The target is a proteasome activator complex subunit 4 C-terminal domain-containing protein: MEELPIFFLSDLVKRHAGVLGLSACILSSPYDVPTWMPQLLMDLSAHLNDPQPIEMTVKKTLSNFRRTHHDNWQQHKQQFTDDQLLVLTDLLVSPCYYA

The starting design is an 89-residue minibinder: SKESEEKFEKKLEKFKEHFKKAVDKKVKDDEDKEEFLELASKNLKIAIEDDKDPVELALEQDPKGFAESFFKTLLKVLKKIKKEKKKKQ

In silico complex, binder last:
């Protein structure tokens, strides 16, 4: 069938580049939650339903975040608002668990 | 393989050229440029170490667009990091 237009492919690459940037920043602080991190996690999670390969980048980043922040999660939770915790709890338990 | 790694390194150099051009356009202070480029290199390494395949695919398809979008994302985050460090000083 017809290939996607070149402009659509470029838009997807640019979106993925942004997601990779978010991922890299989140992964750079594996054992703490700096003040900038909760919003980056929200921005990242907004891409969960993006096409591959973006979806995999999001899922892998969330899985790594869960793994490195698990041991002190009760302390880490304090950096997030209740609304942010609702989003993260759903993502960290449901989608990553089955993937 | 050594050949695959060399091809990937050439793609990374092309990305770095485009990224440096984006930095030169938006960041005028030389100390800020050096700090920003160093931090961006670190973050790119983290993304590659996590999963090379999506980075390599993006660089193959549109290295200029990739560099510009990656820059915009990192600029937002690095501005927040710098503000946090200034408050601690």
């Amino acid at each position: 069938m017809e290939e996607l237009p070149i402009f659509f492919l470029s838009d997807l690459v640019k979106r993925h580049a942004g997601v990779l940037g978010l991922s890299a920043c989140i992964l750079s602080s594996p054992y703490d939650v700096p003040t900038w991190m909760p919003q980056l996690l929200m921005d990242l999670s907004a891409h969960l339903n993006d096409p591959q390969p973006i979806e995999m980048t999001v899922k892998k980043t969330l899985s790594n975040f869960r793994r490195t922040h698990h041991d002190n999660w009760q302390q880490h939770k304090q950096q997030f608002t209740d609304d942010q915790l609702l989003v993260l709890t759903d993502l960290l338990v449901s989608p990553c668990y089955y993937a | 393989s050594k050949e695959s790694e060399e091809k990937f390194e050439k793609k990374l150099e092309k990305f770095k050229e485009h990224f440096k051009k984006a930095v030169d356009k938006k960041v005028k202070d030389d100390e800020d440029k050096e700090e920003f480029l160093e931090l961006a290199s670190k973050n790119l390494k983290i993304a590659i170490e996590d999963d090379k395949d999506p980075v390599e695919l993006a660089l193959e398809q549109d290295p200029k667009g990739f560099a510009e979008s990656f820059f915009k994302t990192l600029l937002k985050v690095l501005k927040k990091i710098k503000k946090e460090k200034k408050k601690k000083q």

The site is largely helical, running from the target's Leu9 to Ser28 and including Thr35, Trp36, Leu40, Lys60 and Asn64. The binder meets it mainly with helices 2, 3 and 4. Every structure and binding effect here is computed, and none is measured.

Each step mutates the best design so far and is compared with it. Mutated positions belong to the binder, and the residues they contact belong to the target.

## Step 1

In helix 3, the binder's Pro54 rests against His16, while Leu57 has no steady partner. Is P54M+L57F predicted to bind worse than the starting design?

No, it comes out about equal, and the starting design stays. Met54 reaches Pro53 as well as His16, and Phe57 grazes Val13, but the binder's Glu84 loses its hydrogen bond to Thr35. The added bulk seems to buy little.

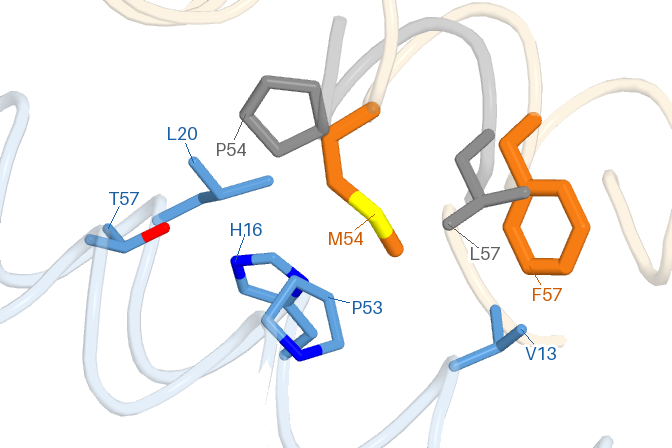
P54M+L57F near the target's Val13, His16 and Pro53, with old side chains gray, new ones orange and target residues blue. The close-ups each come from a single predicted structure, whose polar contacts are dashed; the text follows the consensus of the predictions, so the two can differ.

## Step 2

The binder's Ile46, in helix 2, lies against Ala24, Leu27 and Ser28. Its loop residue Asp62 hydrogen-bonds to Ser10 and touches Val13. Does I46R+D62S strengthen predicted binding?

No, predicted binding gets far weaker, and the pair is discarded. The binder cannot be placed reliably, so there are no new contacts to read. Arginine may suit the mostly nonpolar patch poorly, but losing Asp62 could equally be responsible.

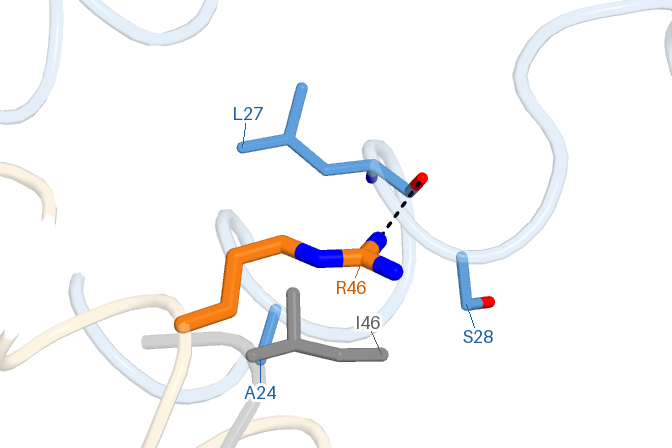
I46R beside the target's Ala24, Leu27 and Ser28.

## Step 3

In helix 2, the binder's Asp50 touches Leu27 and Lys60 and hydrogen-bonds to Asn64. In helix 4, Glu84 hydrogen-bonds to Thr35. Is D50G+E84R worth synthesizing for tighter binding?

No, it is predicted to bind worse and is set aside. Gly50 keeps no steady contact, and Arg84 meets Thr35 without a hydrogen bond. Removing the side chain at 50 is a plausible cost, especially as glycine also tends to loosen helices.

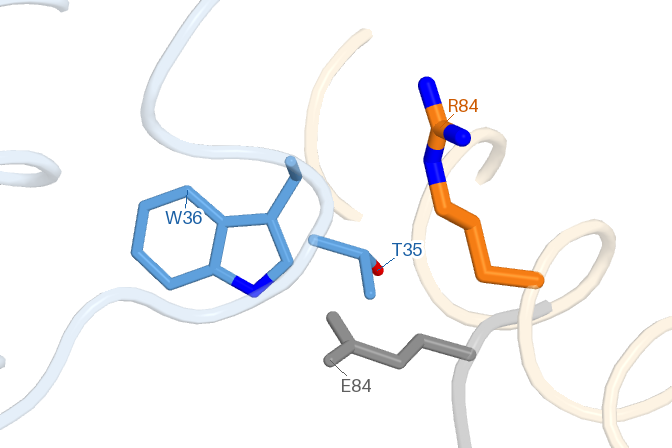
E84R near the target's Thr35 and Trp36, with the old binder laid onto the new pose.

## Step 4

In helix 4, the binder's Ser69 touches Lys14 and hydrogen-bonds to its backbone, while Lys80 leans on Trp36. Would dropping S69G+K80M mean missing a better predicted binder?

Yes, it is predicted to bind far better and becomes the best design so far. Met80 nestles among Trp36, Gln39 and Leu40, and Gly69 skims Lys14, Ala17 and Gly18. The binder's Glu68 and Lys76 gain salt bridges to Lys14 and Asp43, respectively. Uncharged methionine probably suits this greasy patch, and glycine may let the helices settle closer, though their shares cannot be separated.

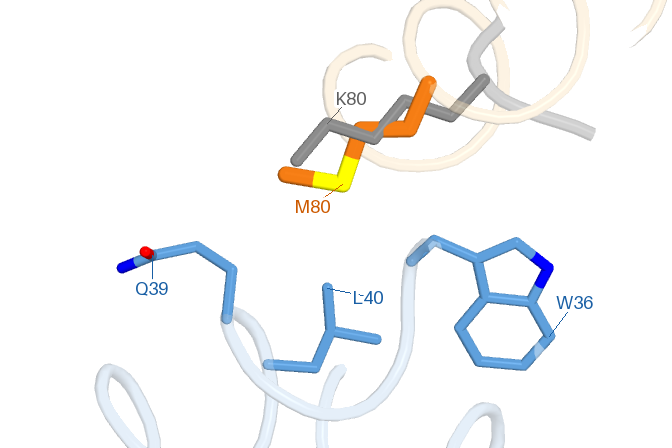
K80M among the target's Trp36, Gln39 and Leu40.

## Step 5

The binder's Asp50 now touches Leu27 and still hydrogen-bonds to Asn64. Phe66, in helix 4, covers Ala17 and Leu20. Is D50N+F66A predicted to bind worse than the best design so far?

No, it is predicted to be better, and both mutations carry forward. Asn50 keeps Leu27 but loses the hydrogen bond, and Ala66 only brushes Val13 and Ala17. These thinner contacts do not explain the gain. Removing a charge beside leucine, or relieving crowding at 66, might help.

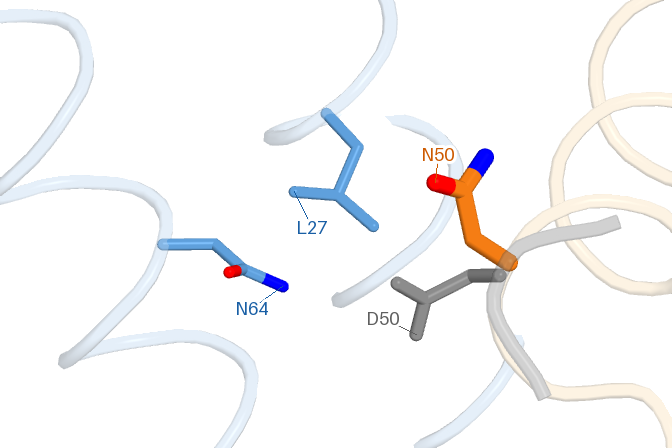
D50N beside the target's Leu27 and Asn64.

## Step 6

The binder's Asp62 still engages Ser10 and Val13, and Glu84 rests against Thr35. Does D62Y+E84L tighten binding in the prediction?

No, predicted binding drops sharply, and neither mutation is kept. No dependable bound structure emerges. This is the second such result involving position 62, hinting that the loop needs its aspartate, although Leu84 may contribute.

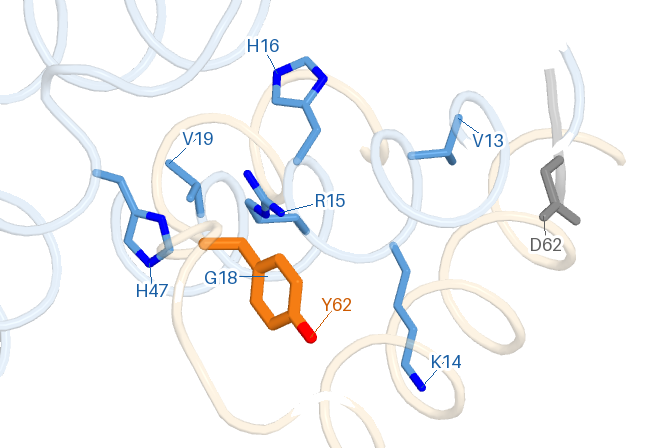
D62Y near the target's Val13, Lys14 and His16, with the variant laid onto the earlier design's pose.

## Step 7

The binder's Asn50 touches Leu27, while Ala66 and Gly69 lightly contact the stretch from Val13 to Gly18. Is N50H+A66V+G69K worth making if the goal is tighter binding?

No, it is expected to bind far worse and is discarded. His50 keeps Leu27 and adds a backbone hydrogen bond to Lys60. Val66 and Lys69 press on Ala17, with Lys69 also against Lys14, and the binder's Glu68 loses its salt bridge. Crowding between the helices and repulsion between the lysines are plausible causes.

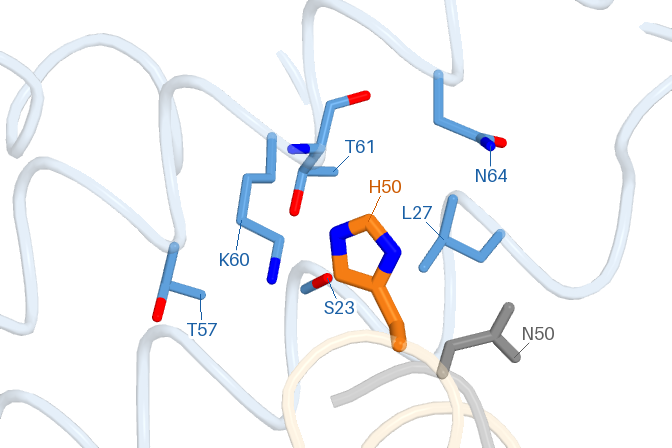
N50H near the target's Leu27, Lys60 and Asn64.

## Step 8

In helix 3, the binder's Val55 grazes Leu20, and Asp62 retains its contacts with Ser10 and Val13. Would leaving out V55P+D62V mean missing a better predicted binder?

No, it can go, since predicted binding declines steeply and the binder's placement is uncertain. Proline may disturb helix 3. Serine, tyrosine and valine at 62 have now all accompanied large losses, which implicates that position without isolating it.

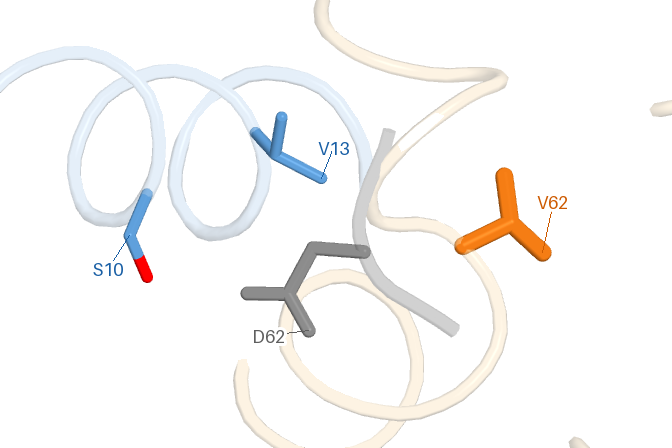
D62V near the target's Ser10 and Val13, with the variant laid onto the earlier design's pose.

## Step 9

The binder's loop residue Asp51 forms a salt bridge with Lys60, Pro54 touches Leu20, and Gly65 in helix 4 skims Lys14. Is D51H+P54D+G65A a weaker predicted binder than the best design so far?

No, it is predicted to be stronger, and all three mutations carry forward. His51 trades the salt bridge for contact with Leu20 and a hydrogen bond to Ser23. Asp54 meets His16 and Leu20 and hydrogen-bonds to Thr57, while Ala65 fits against Ser10, Val13 and Lys14. The gain may come from pairing target hydroxyls, filling a small gap, or both.

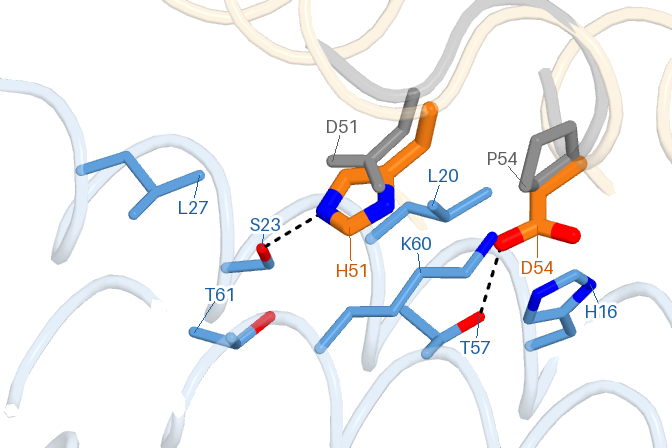
D51H+P54D near the target's His16, Leu20, Ser23, Thr57 and Lys60.

## Step 10

The binder's Lys42, in helix 2, brushes Ser28, and Gly69 lies over Lys14, Ala17 and Gly18. Does K42R+G69M strengthen predicted binding?

No, predicted binding weakens, so the pair is dropped. Arg42 finds no steady partner. Met69 presses on Lys14 and Ala17, while the binder's Asp62 and Ala65 lose Val13. Methionine is uncharged, so together with step 7 this suggests that bulk at 69 wedges the helices apart.

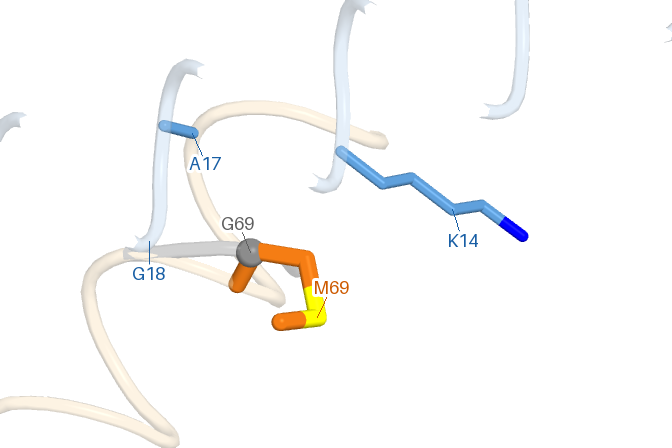
G69M facing the target's Lys14, Ala17 and Gly18.

## Step 11

In helix 4, the binder's Lys76 forms a salt bridge with Asp43, and Glu84 hydrogen-bonds to Thr35. Is K76R+E84M worth synthesizing for a tighter binder?

Probably not, as predicted binding looks unchanged, and the best design so far stands. Arg76 preserves the salt bridge, suggesting that either positive side chain serves. Met84 gives up the hydrogen bond but touches both Thr35 and Trp36, perhaps an even trade.

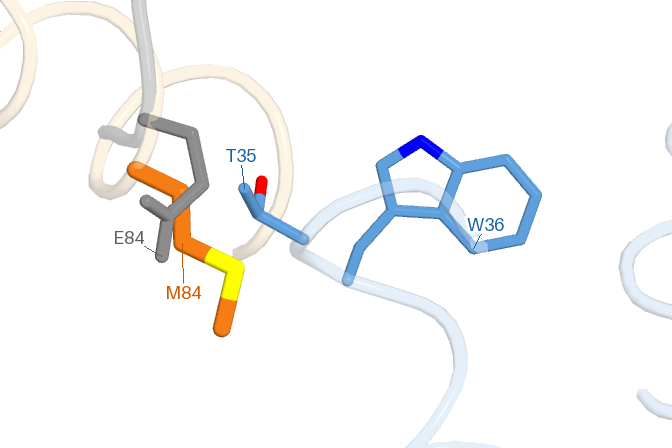
E84M beside the target's Thr35 and Trp36.

## Step 12

The binder's Gln61, in helix 3, lies against Leu9 and Val13, and Glu84 is hydrogen-bonded to Thr35. Would skipping Q61L+E84A mean missing a better predicted binder?

No, it is predicted to bind about the same and is not adopted. Leu61 keeps the same partners, and Ala84 only grazes Thr35. Glutamine's carbon stem may already supply enough nonpolar contact, and the hydrogen bond at 84 appears dispensable.

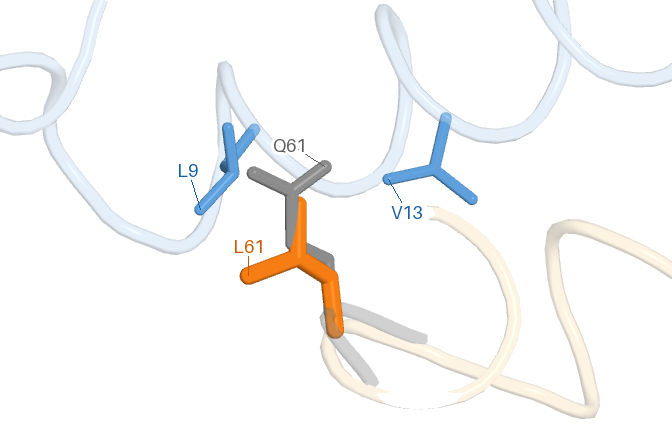
Q61L against the target's Leu9 and Val13.

## Step 13

The binder's Asp54 touches His16 and Leu20 and hydrogen-bonds to Thr57, while Ala66 skims Val13 and Ala17. Is D54N+A66L predicted to bind worse than the best design so far?

Yes, it comes out worse and is set aside. Asn54 keeps His16 and the hydrogen bond but loses Leu20, and Leu66 bears on Ala17. The lost charge may matter, or leucine may be too large, which would fit the results with phenylalanine and valine at 66.

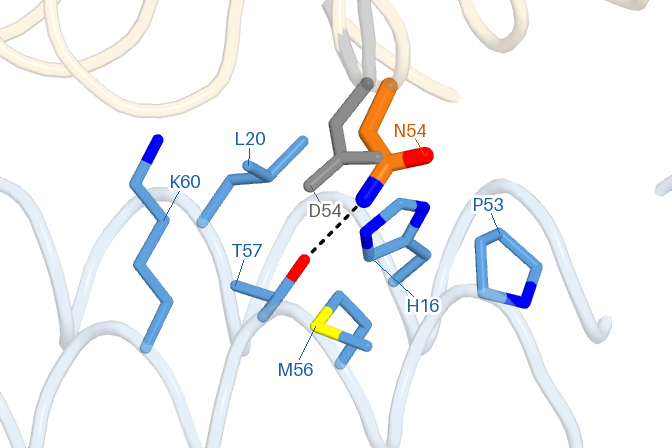
D54N near the target's His16, Leu20 and Thr57.

## Step 14

The binder's Ile46 touches Ala24 and Ser28, and His51 engages Leu20 and Ser23. Thr73, in helix 4, fits against Gly18, Gly21 and Leu22, hydrogen-bonding to Gly18's backbone. Does I46Y+H51A+T73H improve predicted binding?

No, predicted binding is much weaker, and none is kept. Tyr46 adds a hydrogen bond to Leu27's backbone, but Ala51 loses Ser23, and His73 loses both Gly21 and the hydrogen bond. A ring probably fits poorly where the target's glycines allow a close approach, though all three mutations could contribute.

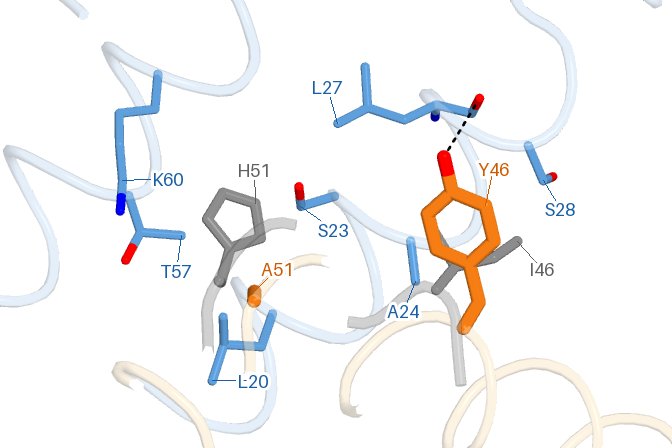
I46Y+H51A near the target's Leu20, Ser23, Ala24, Leu27 and Ser28.

## Step 15

The binder's Gln61 touches Leu9 and Val13, and Met80 sits among Trp36, Gln39 and Leu40. Is Q61L+M80L worth making in pursuit of tighter binding?

Probably not, because predicted binding hardly moves, and the pair is not carried forward. Leu61 again keeps its partners, while Leu80 contacts methionine's neighbors more lightly. Nonpolar character may matter more at 80 than exact shape.

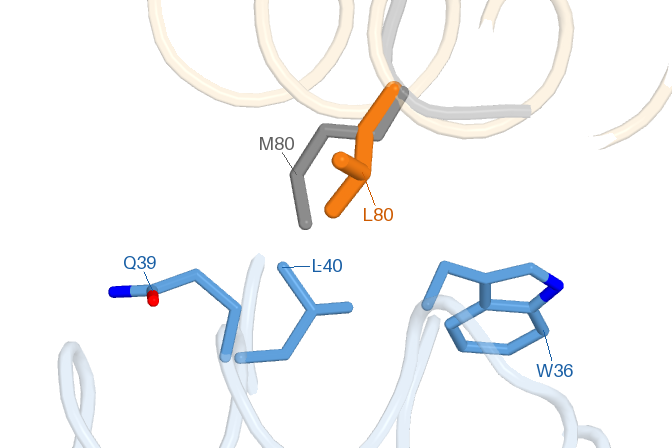
M80L beside the target's Trp36, Gln39 and Leu40.

## Step 16

The binder's Ile46 rests on Ala24 and Ser28, and Val55 brushes Leu20. Would dropping I46Y+V55A mean missing a better predicted binder?

No, predicted binding declines, so it can go. Tyr46 reaches Leu27 as well, and Ala55 still brushes Leu20, so the contacts do not explain the loss. Tyrosine may be too bulky here, or alanine may support the binder's fold less well.

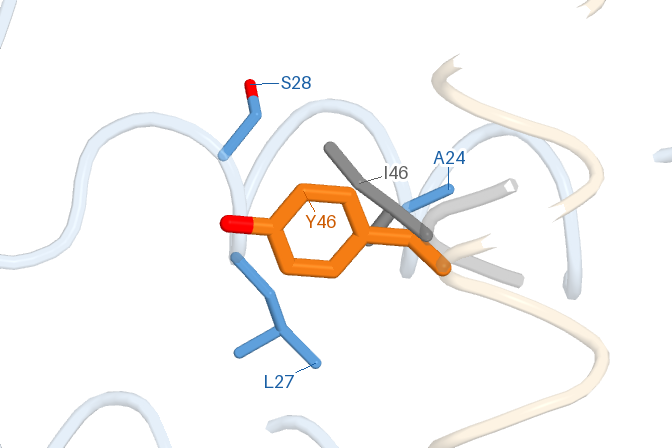
I46Y against the target's Ala24, Leu27 and Ser28.

## Step 17

In helix 4, the binder's Ala65 touches Ser10, Val13 and Lys14, Ile81 leans on Trp36, and Glu84 hydrogen-bonds to Thr35. Is A65E+I81R+E84A predicted to bind worse than the best design so far?

No, it is about equivalent and is not adopted. Glu65 keeps Ser10 and Val13, Arg81 still meets Trp36, and Ala84 grazes Thr35. These positions may be exposed enough for charged tips to reach water.

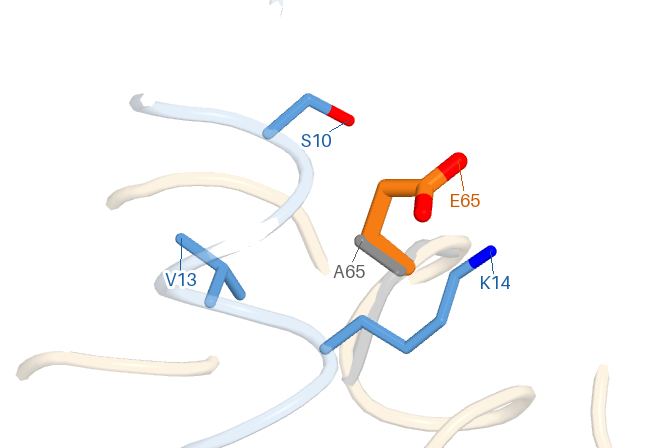
A65E near the target's Ser10, Val13 and Lys14.

## The resulting design

The best design overall comes from step 9 and carries D50N+D51H+P54D+G65A+F66A+S69G+K80M. It is predicted to bind far better than the starting design, with a confidently modelled interface.

Its sequence is: SKESEEKFEKKLEKFKEHFKKAVDKKVKDDEDKEEFLELASKNLKIAIENHKDDVELALEQDPKAAAEGFFKTLLKVLKMIKKEKKKKQ

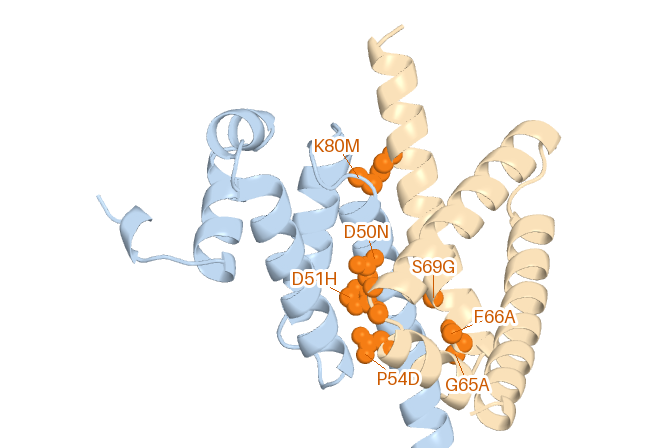
The whole final complex, with the target pale blue, the binder pale orange and side chains that differ from the start as orange spheres.

## What this target wants

Because mutations always came in groups, preferences at single positions are inferences. The predictions favor small binder residues along the target's Ala17, Gly18 and Gly21, namely Ala66, Gly69 and Thr73. Further along helix 4, they favor methionine or leucine at 80 against the target's Trp36 and Leu40, beside the binder's Val77. Lysine or arginine at 76 pairs with the target's Asp43.

Elsewhere, they favor the binder's Ile46 against Ala24 and Ser28, Asn50 against Leu27, and His51 and Asp54 as hydrogen-bond partners for Ser23 and Thr57. Keeping the binder's Asp62 looks prudent, although its hydrogen bond to Ser10 is absent from the final model. Binder positions 61, 65, 81 and 84 accept some substitutions with little predicted change.

The predictions argue against bulk at binder positions 66, 69 and 73, arginine or tyrosine at 46, glycine at 50, and replacing Asp62. On this surface, a close fit appears to count for more than extra contacts from larger side chains.